Designing a minibinder for a quercetin dioxygenase-like cupin

The target is a quercetin dioxygenase-like protein of the cupin family, from Pseudomonadota. The binding site covers several of its beta strands and the neighboring loops, one of them rich in proline and histidine.

Target sequence: MRITRRDVGIAAVAILCGWGAGALAQQHDVLGPAVWDWNKLAVKKTDVGEIRDLVRRPTATLDELEMHVTTLNPGLSSHPPHTHPNEELVIIDTGTVETLSGGKWERLGPGSVIFNASNAPHALRNAGGTPATYHVINWKTAATPAK

Starting binder, 73 residues: QEEEEEEEEFERRMAKHMLKKFLKWEKKGKMDEISEELLEIFLEEVKEKGFDVDELLADDDDDDDDDDDDLYQ

Structure prediction before any mutation:
């Protein structure tokens, strides 16, 4: 049996049409590449300071990615100590905070990172005399407990 | 000496504020079994620091800033 130029052409056309259409359709429902410019974030005043919402959407691998930036005035907290199934990072940008982690309170300054494991008790408060600002990044996957 | 008194007052204000946050969660129906355990632990911490929970609550007669500014919701 001889492979002809027609056989190669048919295979090439079918491959290009199938691959292109399928690849484009699979990315419409999730968050793609994005940037959030600090200077353009909308600031919402809260009873304890400020919040800047970035995103709450699924990604290609996460059922939910939620990000926001919180500013706490001195001595305040957004909520009481609690748990949640989402895993969470908190990255300290400015100020001095205290965090309850692993059953212990720790005092942290700028550049510090907190990982709150799924359903681990945690808390965070501004323990300094100036506003504290930090990024909160949390997510859910198919493995995240319902509660 | 004076710095120690200012630090104690700051800690007292932090404790009072946290207690208010628990009460706000209770008012909104957000307290679950784990939250109640955490509140119990927090109350013991407050007592160990020498603060009187009833006095902290008695000083607060108007935390009616109940709006929907929950940061995660």
């Amino acid at each position: 049996m001889r492979i002809t130029r027609r056989d190669v052409g048919i295979a090439a056309v079918a491959i290009l049409c199938g691959w292109g259409a399928g690849a484009l359709a699979q990315q419409h429902d999730v968050l793609g590449p994005a940037v959030w410019d600090w200077n353009k974030l909308a600031v919402k005043k809260t009873d304890v300071g400020e919040i800047r919402d970035l995103v709450r959407r699924p990604t290609a691998t996460l059922d939910e990615l939620e990000m926001h930036v919180t500013t706490l005035n001195p001595g305040l907290s957004s909520h009481p100590p609690h748990t949640h199934p989402n895993e969470e990072l908190v990255i300290i940008d400015t100020g001095t905070v205290e965090t309850l982690s692993g059953g212990k309170w720790e005092r942290l300054g700028p550049g510090s990172v907190i990982f709150n494991a799924s359903n681990a008790p945690h808390a965070l408060r501004n323990a300094g005399g100036t506003p504290a600002t930090y990024h909160v990044i949390n997510w859910k996957t198919a493995a995240t407990p319902a509660k | 000496q004076e710095e120690e008194e200012e630090e104690e007052e700051f800690e007292r204000r932090m404790a009072k504020h946290m207690l208010k946050k628990f009460l706000k969660w209770e008012k909104k129906g957000k307290m679950d079994e784990i939250s109640e355990e955490l509140l119990e632990i927090f109350l013991e911490e407050v007592k160990e620091k020498g603060f009187d929970v009833d006095e902290l609550l008695a000083d607060d007669d108007d935390d009616d800033d109940d709006d929907d500014d929950d940061l995660y919701q």

All structures and effects described here come from a computer model: they are plausible predictions, untested by experiment.

At the start, the binder's first helix lies along the target's loop from Pro74 to His82, and its second helix touches the target's Pro81, His82, Thr83 and Pro121. The binder ends in an aspartate-rich tail tipped by Leu71, Tyr72 and Gln73. Each step mutates the parent, meaning the best design so far, and is compared with it.

Step 1. K21I+W25V is predicted to be harmful. In the parent's first helix, Lys21 forms a salt bridge with the target's Asp47 and a hydrogen bond to the Ser78 backbone, while Trp25 rests against the target's His79, Pro80 and His82. The variant cannot be placed reliably on the target. Isoleucine offers no charge and valine much less surface, so either loss could be responsible. The parent is kept.

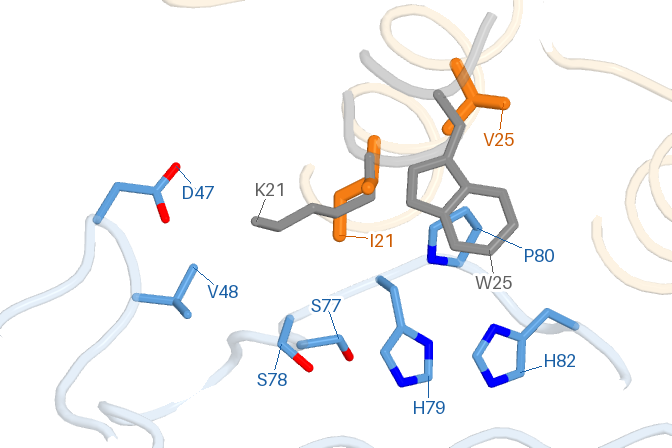
K21I+W25V near the target's Asp47, Ser78, His79 and Pro80, with old side chains in gray, new ones in orange and target residues in blue. Dashes in these pictures mark polar contacts in a single prediction; the description keeps to bonds found in a majority of the models.

Step 2. With M14V+E45K+Q73E, the modelled interaction gets much weaker. The parent's Met14 touches the target's Gly75, its Glu45 grazes the target's Trp105, and its Gln73 has no stable partner. No dependable binding geometry emerges for the variant, so the shorter side chain, the reversed charge and the added acid cannot be judged separately. None is carried forward.

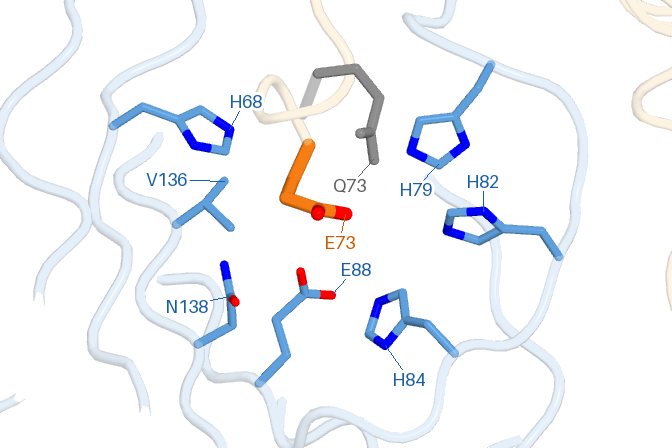
Q73E, with the variant overlaid on the earlier pose, near the target's His68, His79, His82 and His84.

Step 3. L38R+Y72R is predicted to be very harmful and is dropped. Leu38, in the binder's second helix, sits against the target's Pro81, His82 and Pro121, and the binder's Tyr72 brushes the target's Arg56, His68 and nearby residues. The variant's position is uncertain. A charged arginine may suit the proline rings less well than leucine does.

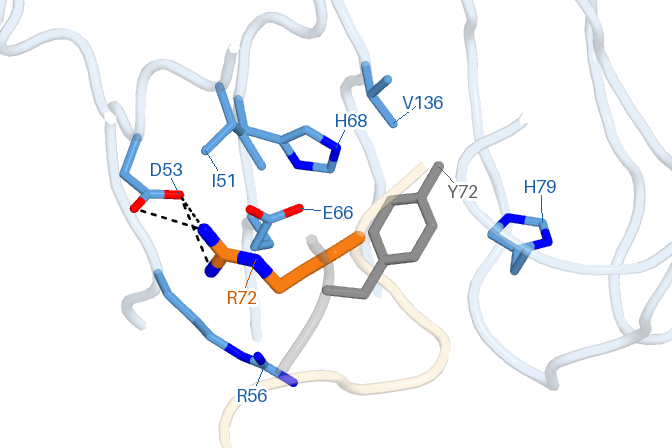
Y72R near the target's Asp53, Arg56, Glu66 and His68.

Step 4. H17F+L71Q+Y72H greatly weakens the modelled interaction. The parent's His17 lies against the target's Leu76 and Ser77 and hydrogen-bonds to the Ser77 backbone, while its Leu71 touches the target's Ile51. Phenylalanine cannot make that bond, and the tail's tip becomes more polar. Either might matter, but the model finds no convincing placement to show which. The parent stays.

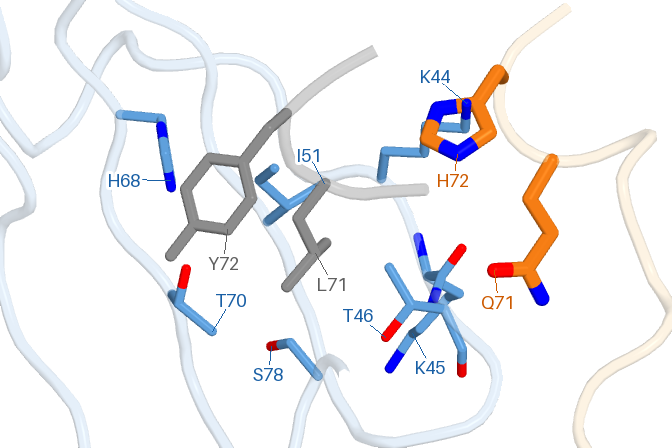
Y72H+L71Q, with the variant overlaid on the earlier pose, near the target's Thr46, Ile51 and His68.

Step 5. For E45V+L71G+Y72A, the prediction is strongly harmful. The binder's tail gives up the leucine that meets the target's Ile51 along with the adjacent aromatic ring, and its second helix loses the glutamate near the target's Trp105. The variant has no reliable position and is discarded. Too little nonpolar surface on the tail is one possible reason.

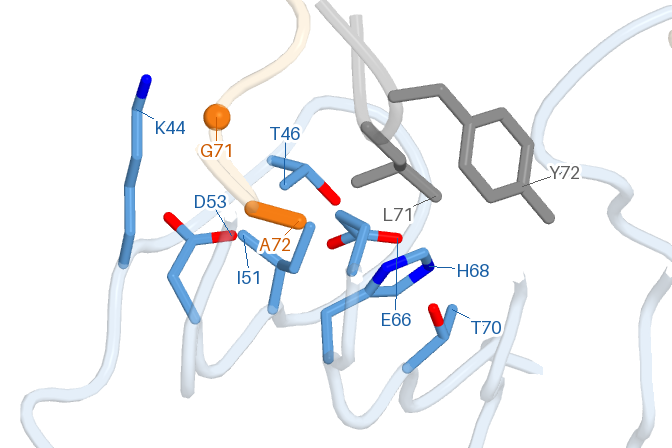
Y72A+L71G, with the variant overlaid on the earlier pose, near the target's Thr46, Ile51, Asp53 and His68.

Step 6. The modelled interaction gets weaker with I34Q+L38Y+Q73L. The parent's Ile34 touches the target's Thr83, and its Leu38 fits against the target's Pro81, His82 and Pro121. A bulky tyrosine could crowd that patch, though the variant's placement is too uncertain to tell, and the terminal leucine's effect is unknown. The parent is retained.

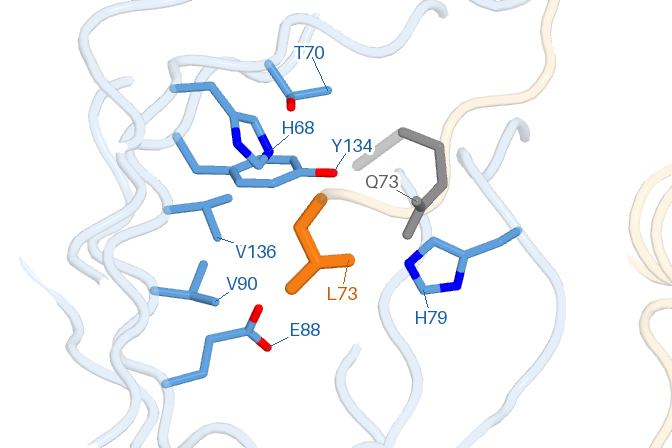
Q73L, with the variant overlaid on the earlier pose, near the target's His68, His79, Glu88 and Val136.

Step 7. E45L+Y72M is predicted to be very harmful and is not kept. The binder's Glu45 and Tyr72 only skim the target, near Trp105 and His68 respectively, so their contacts do not explain why the variant cannot be placed. Every variant lacking Tyr72 has fared much worse, although each carries other mutations too.

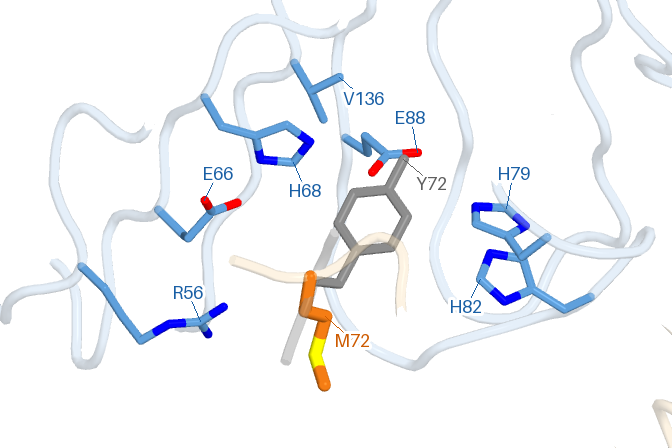
Y72M, with the variant overlaid on the earlier pose, near the target's Arg56, Glu66, His68 and His79.

Step 8. F10M+M18Y+W25R makes the modelled interaction far weaker. In the parent's first helix, Phe10 covers the target's Pro74, Gly75 and Ala127, Met18 meets Pro80 and Pro81, and Trp25 also leans on Pro80. The variant lacks a trustworthy pose, perhaps because so much of this nonpolar face changes at once. The parent stands.

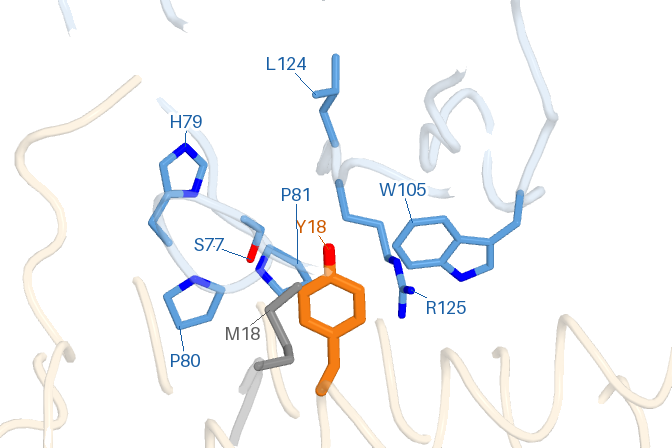
M18Y near the target's Pro80, Pro81 and Arg125.

Step 9. S35M+Q73E is predicted to be helpful and becomes the parent. Neither original residue has a lasting contact. Now the binder's Met35 rests against the target's Pro80 and His82. The binder's Glu73 enters a pocket, hydrogen-bonding to the target's His79, His82, His84 and His122, with backbone hydrogen bonds involving His68, Ser78 and Tyr134. Histidines can donate hydrogen bonds to a carboxylate, which may offset the like charge of the target's nearby Glu88. The binder's Asp69 also gains a salt bridge with the target's Arg56, and its Leu71 reaches the target's His84 and Asn86. Q73E was also in the much poorer variant of step 2, so its value may depend on its companions.

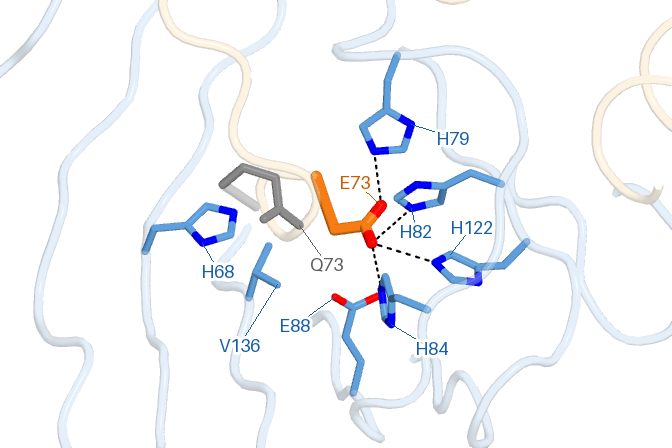
Q73E, with the old binder overlaid on the new pose, near the target's His79, His82, His84, Glu88 and His122.

Step 10. K21Q+D67L is predicted to be harmless, with no clear gain. The binder's Gln21 trades the salt bridge with the target's Asp47 for hydrogen bonds to the Ser77 and Ser78 backbone. Where the binder's Asp67 only grazed the target's Lys44, Leu67 touches Thr46 and Ser78. Meanwhile the binder's Met18 loses the target's Pro80, and Trp25 loses His82. Gains and losses may cancel, and the parent is unchanged.

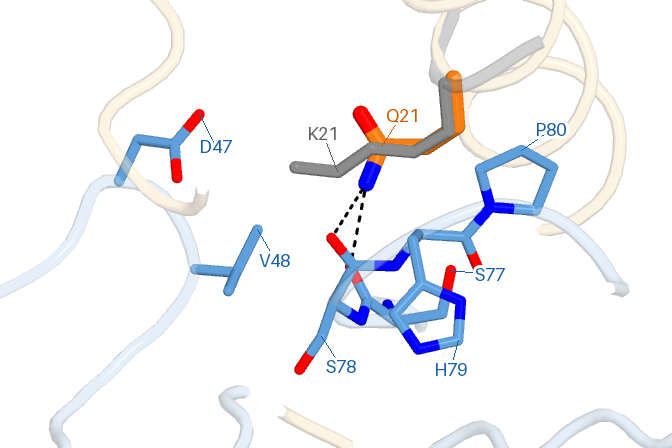
K21Q near the target's Asp47, Ser77 and Ser78.

Step 11. With A15D+H17N+D54E, the modelled interaction gets stronger, and all three are carried forward. In place of an alanine with no stable contact, the binder's Asp15 forms a salt bridge with the target's Arg125. Asn17 keeps the old histidine's contact with the target's Leu76 and its hydrogen bond to the Ser77 backbone. The binder's Met14 and Met18 also reach Arg125, and Met14 adds Ala127. Position 54 stays out of contact. The new charge pair is a plausible cause, though it is not tested alone.

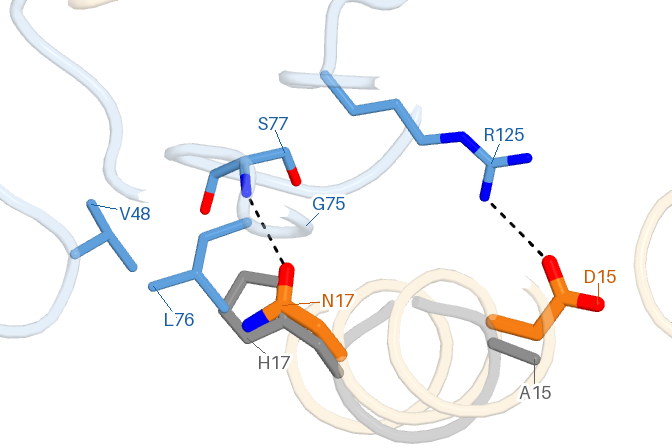
H17N+A15D near the target's Leu76, Ser77 and Arg125.

Step 12. I34D+D67L is predicted to be helpful, giving a new parent. The binder's Ile34 had only slight contact with the target's Thr83, whereas Asp34 hydrogen-bonds to it. In the tail, Leu67 replaces an unengaged aspartate and settles against the target's Thr46 and Ile51, a suitable surface for a nonpolar side chain. The binder's Leu38 also gains contact with the target's His82, and Phe42 with Trp105. Either mutation, or both, may account for the gain.

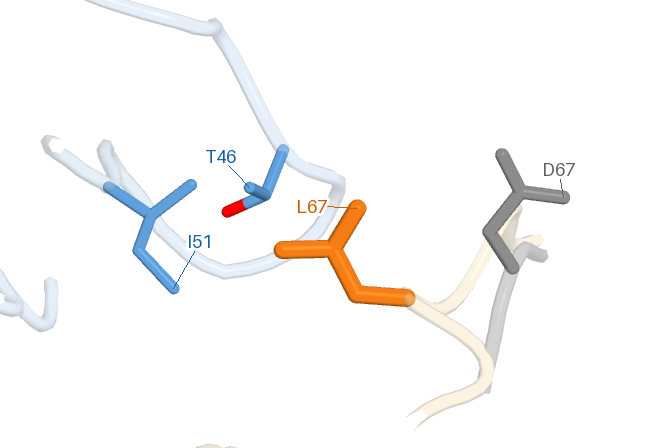
D67L near the target's Thr46 and Ile51.

Step 13. E4A+K21Q leaves the modelled interaction much weaker and is rejected. The parent's Glu4 has no steady partner, but its Lys21 pairs with the target's Asp47 and lies along Ser78, His79 and Pro80. The variant cannot be positioned reliably. Losing the charge pair is a suspect, yet Gln21 was tolerated in step 10, so any cost seems to depend on context.

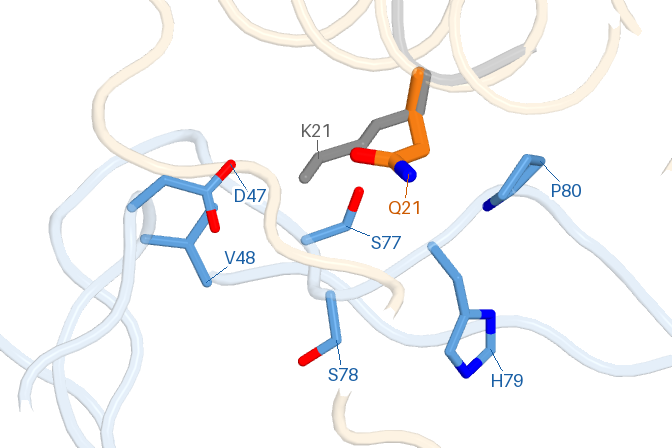
K21Q, with the variant overlaid on the earlier pose, near the target's Asp47, Ser78, His79 and Pro80.

Step 14. F10W+M18E is predicted to be very harmful. The parent's Phe10 covers the target's Pro74, Gly75, Ala127 and Gly128, and its Met18 lies against the target's Pro80, Pro81 and Arg125. The variant finds no convincing position. Despite the nearby arginine, glutamate may be a poor match for the prolines, and tryptophan may be too large. The parent is kept.

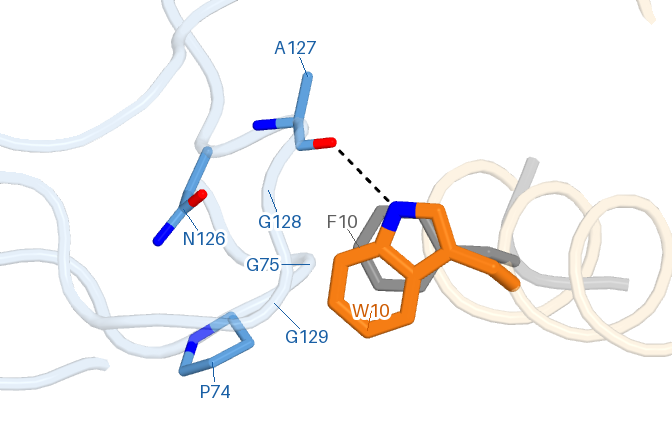
F10W near the target's Pro74, Gly75, Ala127 and Gly128.

Step 15. The modelled interaction weakens sharply with K21Q+D65G. The binder again gives up the lysine that pairs with the target's Asp47, along with a tail aspartate that only brushes Asp47. No reliable pose results, and the variant is dropped. The mutation shared with step 13 casts more suspicion on replacing Lys21 in this parent.

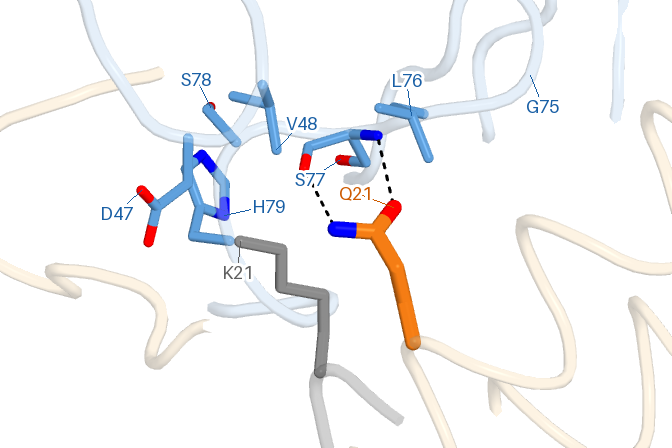
K21Q near the target's Asp47, Ser77, Ser78 and His79.

Step 16. M14F+W25Y+E73Q is predicted to be strongly harmful. The parent's Met14 touches the target's Gly75, Arg125 and Ala127, its Trp25 meets His79 and Pro80, and its Glu73 occupies the histidine pocket. Neutral glutamine may hold those histidines less well, or rigid phenylalanine may fit poorly at position 14. The variant's placement is too uncertain to decide, and the parent remains.

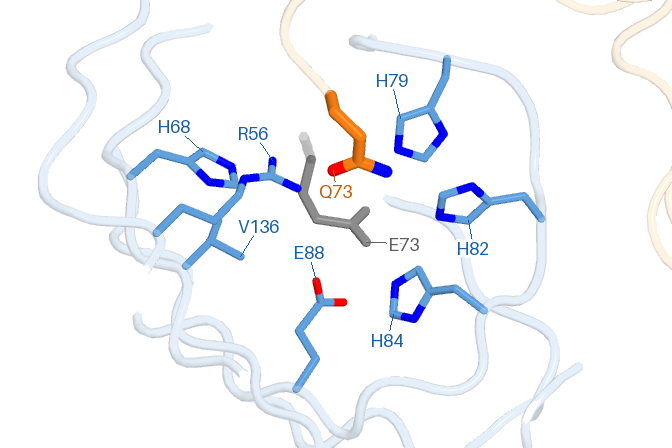
E73Q, with the variant overlaid on the earlier pose, near the target's His79, His82, His84 and Glu88.

Step 17. With E4A+D15F+L67G, the modelled interaction gets far weaker. The binder's Phe15 cannot replace the salt bridge to the target's Arg125, and Gly67 leaves the target's Thr46 and Ile51 uncovered. Position 4 remains out of contact. The binder's Met14 loses Ala127 and Met18 loses Arg125, while Trp25 regains His82 and Asn17 shifts its hydrogen bond from the target's Gly75 backbone to Ser77. This suggests that Asp15, Leu67 or both matter, and the parent keeps them.

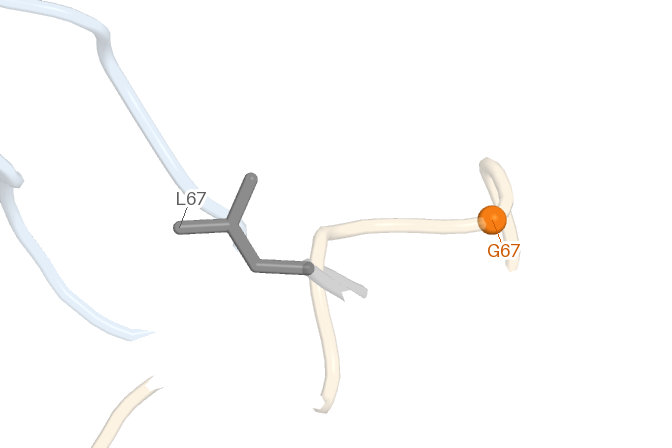
L67G, with the old binder overlaid on the new pose and no target residue close enough to be drawn.

Step 18. W25Y+D65G is predicted to be harmless. The binder's Tyr25 meets the target's His79 and Pro80 just as tryptophan does, so a smaller aromatic ring appears sufficient. Gly65, like the aspartate, only skims the target's Asp47, and the binder's Met18 adds contact with Ser77. This points toward the other mutations as the trouble in steps 15 and 16. With no clear gain, the parent stays.

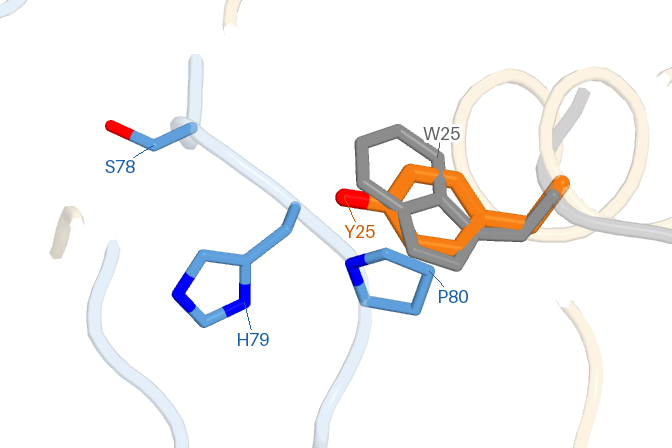
W25Y near the target's Ser78, His79 and Pro80.

Step 19. F10N+M14R leaves the modelled interaction about the same. The binder's Asn10 loses the phenylalanine's contacts around the target's Pro74 and Ala127. Arg14 preserves the methionine's contacts and adds a salt bridge with the target's Glu98 and a backbone hydrogen bond with Arg125, but it sits near the like charges of the target's Arg107 and Arg125. These effects may balance, and neither mutation is adopted.

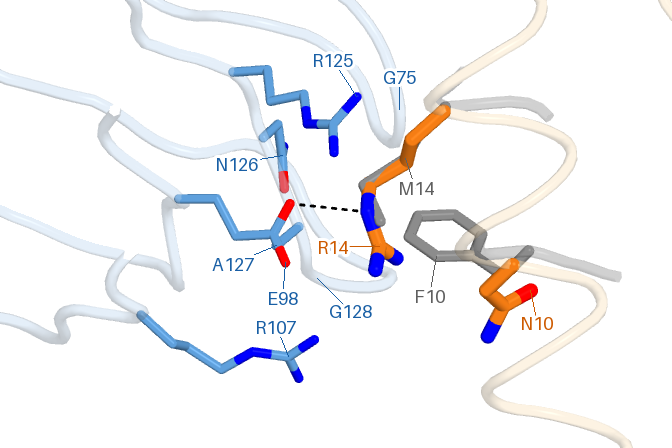
M14R+F10N near the target's Gly75, Glu98, Arg107, Arg125 and Ala127.

The best design is the one from step 12, which carries A15D+H17N+I34D+S35M+D54E+D67L+Q73E. Its modelled interaction is far stronger than that of the starting binder, and its interface is predicted with confidence.

Final sequence: QEEEEEEEEFERRMDKNMLKKFLKWEKKGKMDEDMEELLEIFLEEVKEKGFDVEELLADDDDDDDDLDDDLYE

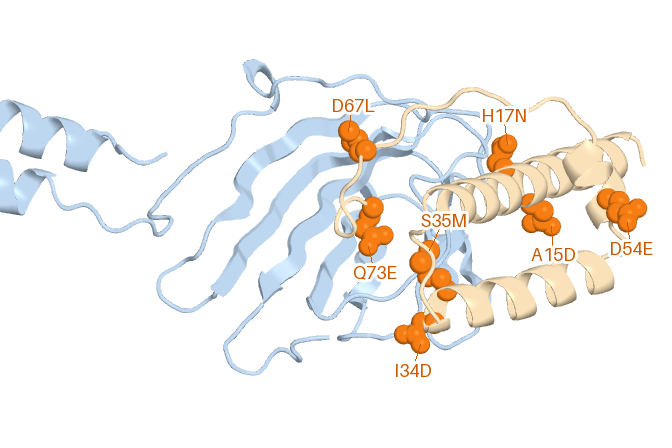
The whole final complex, with the target in pale blue, the binder in pale orange and side chains that differ from the start as orange spheres.

The predictions favor a binder that grips the target's proline-rich loop with its helices and feeds its tail into the histidine pocket. Because mutations always came in groups, the preference at any single position is an inference.

On the binder's first helix, the model favors an acid at position 15 for the target's Arg125, a hydrogen-bond donor at 17 for the loop backbone, and lysine at 21 for the target's Asp47. Around the target's Pro80 and Pro81 it favors nonpolar side chains: the binder's Met18, Phe22, Met35 and Leu38, with tryptophan or tyrosine at 25. The binder's Asp34 supplies a hydrogen bond to the target's Thr83. Phe10 and Met14 cover the target's Gly75 and Ala127, although asparagine and arginine together serve about as well.

On the binder's tail, the predictions favor Leu67 against the target's Thr46 and Ile51, Asp69 opposite Arg56, and Leu71 beside His84. The binder's Tyr72 lies against the target's Ile51 and His68 and hydrogen-bonds to Asp53, and its Glu73 engages the pocket's histidines. The predictions argue against putting charges or poorly fitting side chains against the prolines, stripping the tail of its leucines or tyrosine, and neutralizing Asp15, Lys21 or Glu73.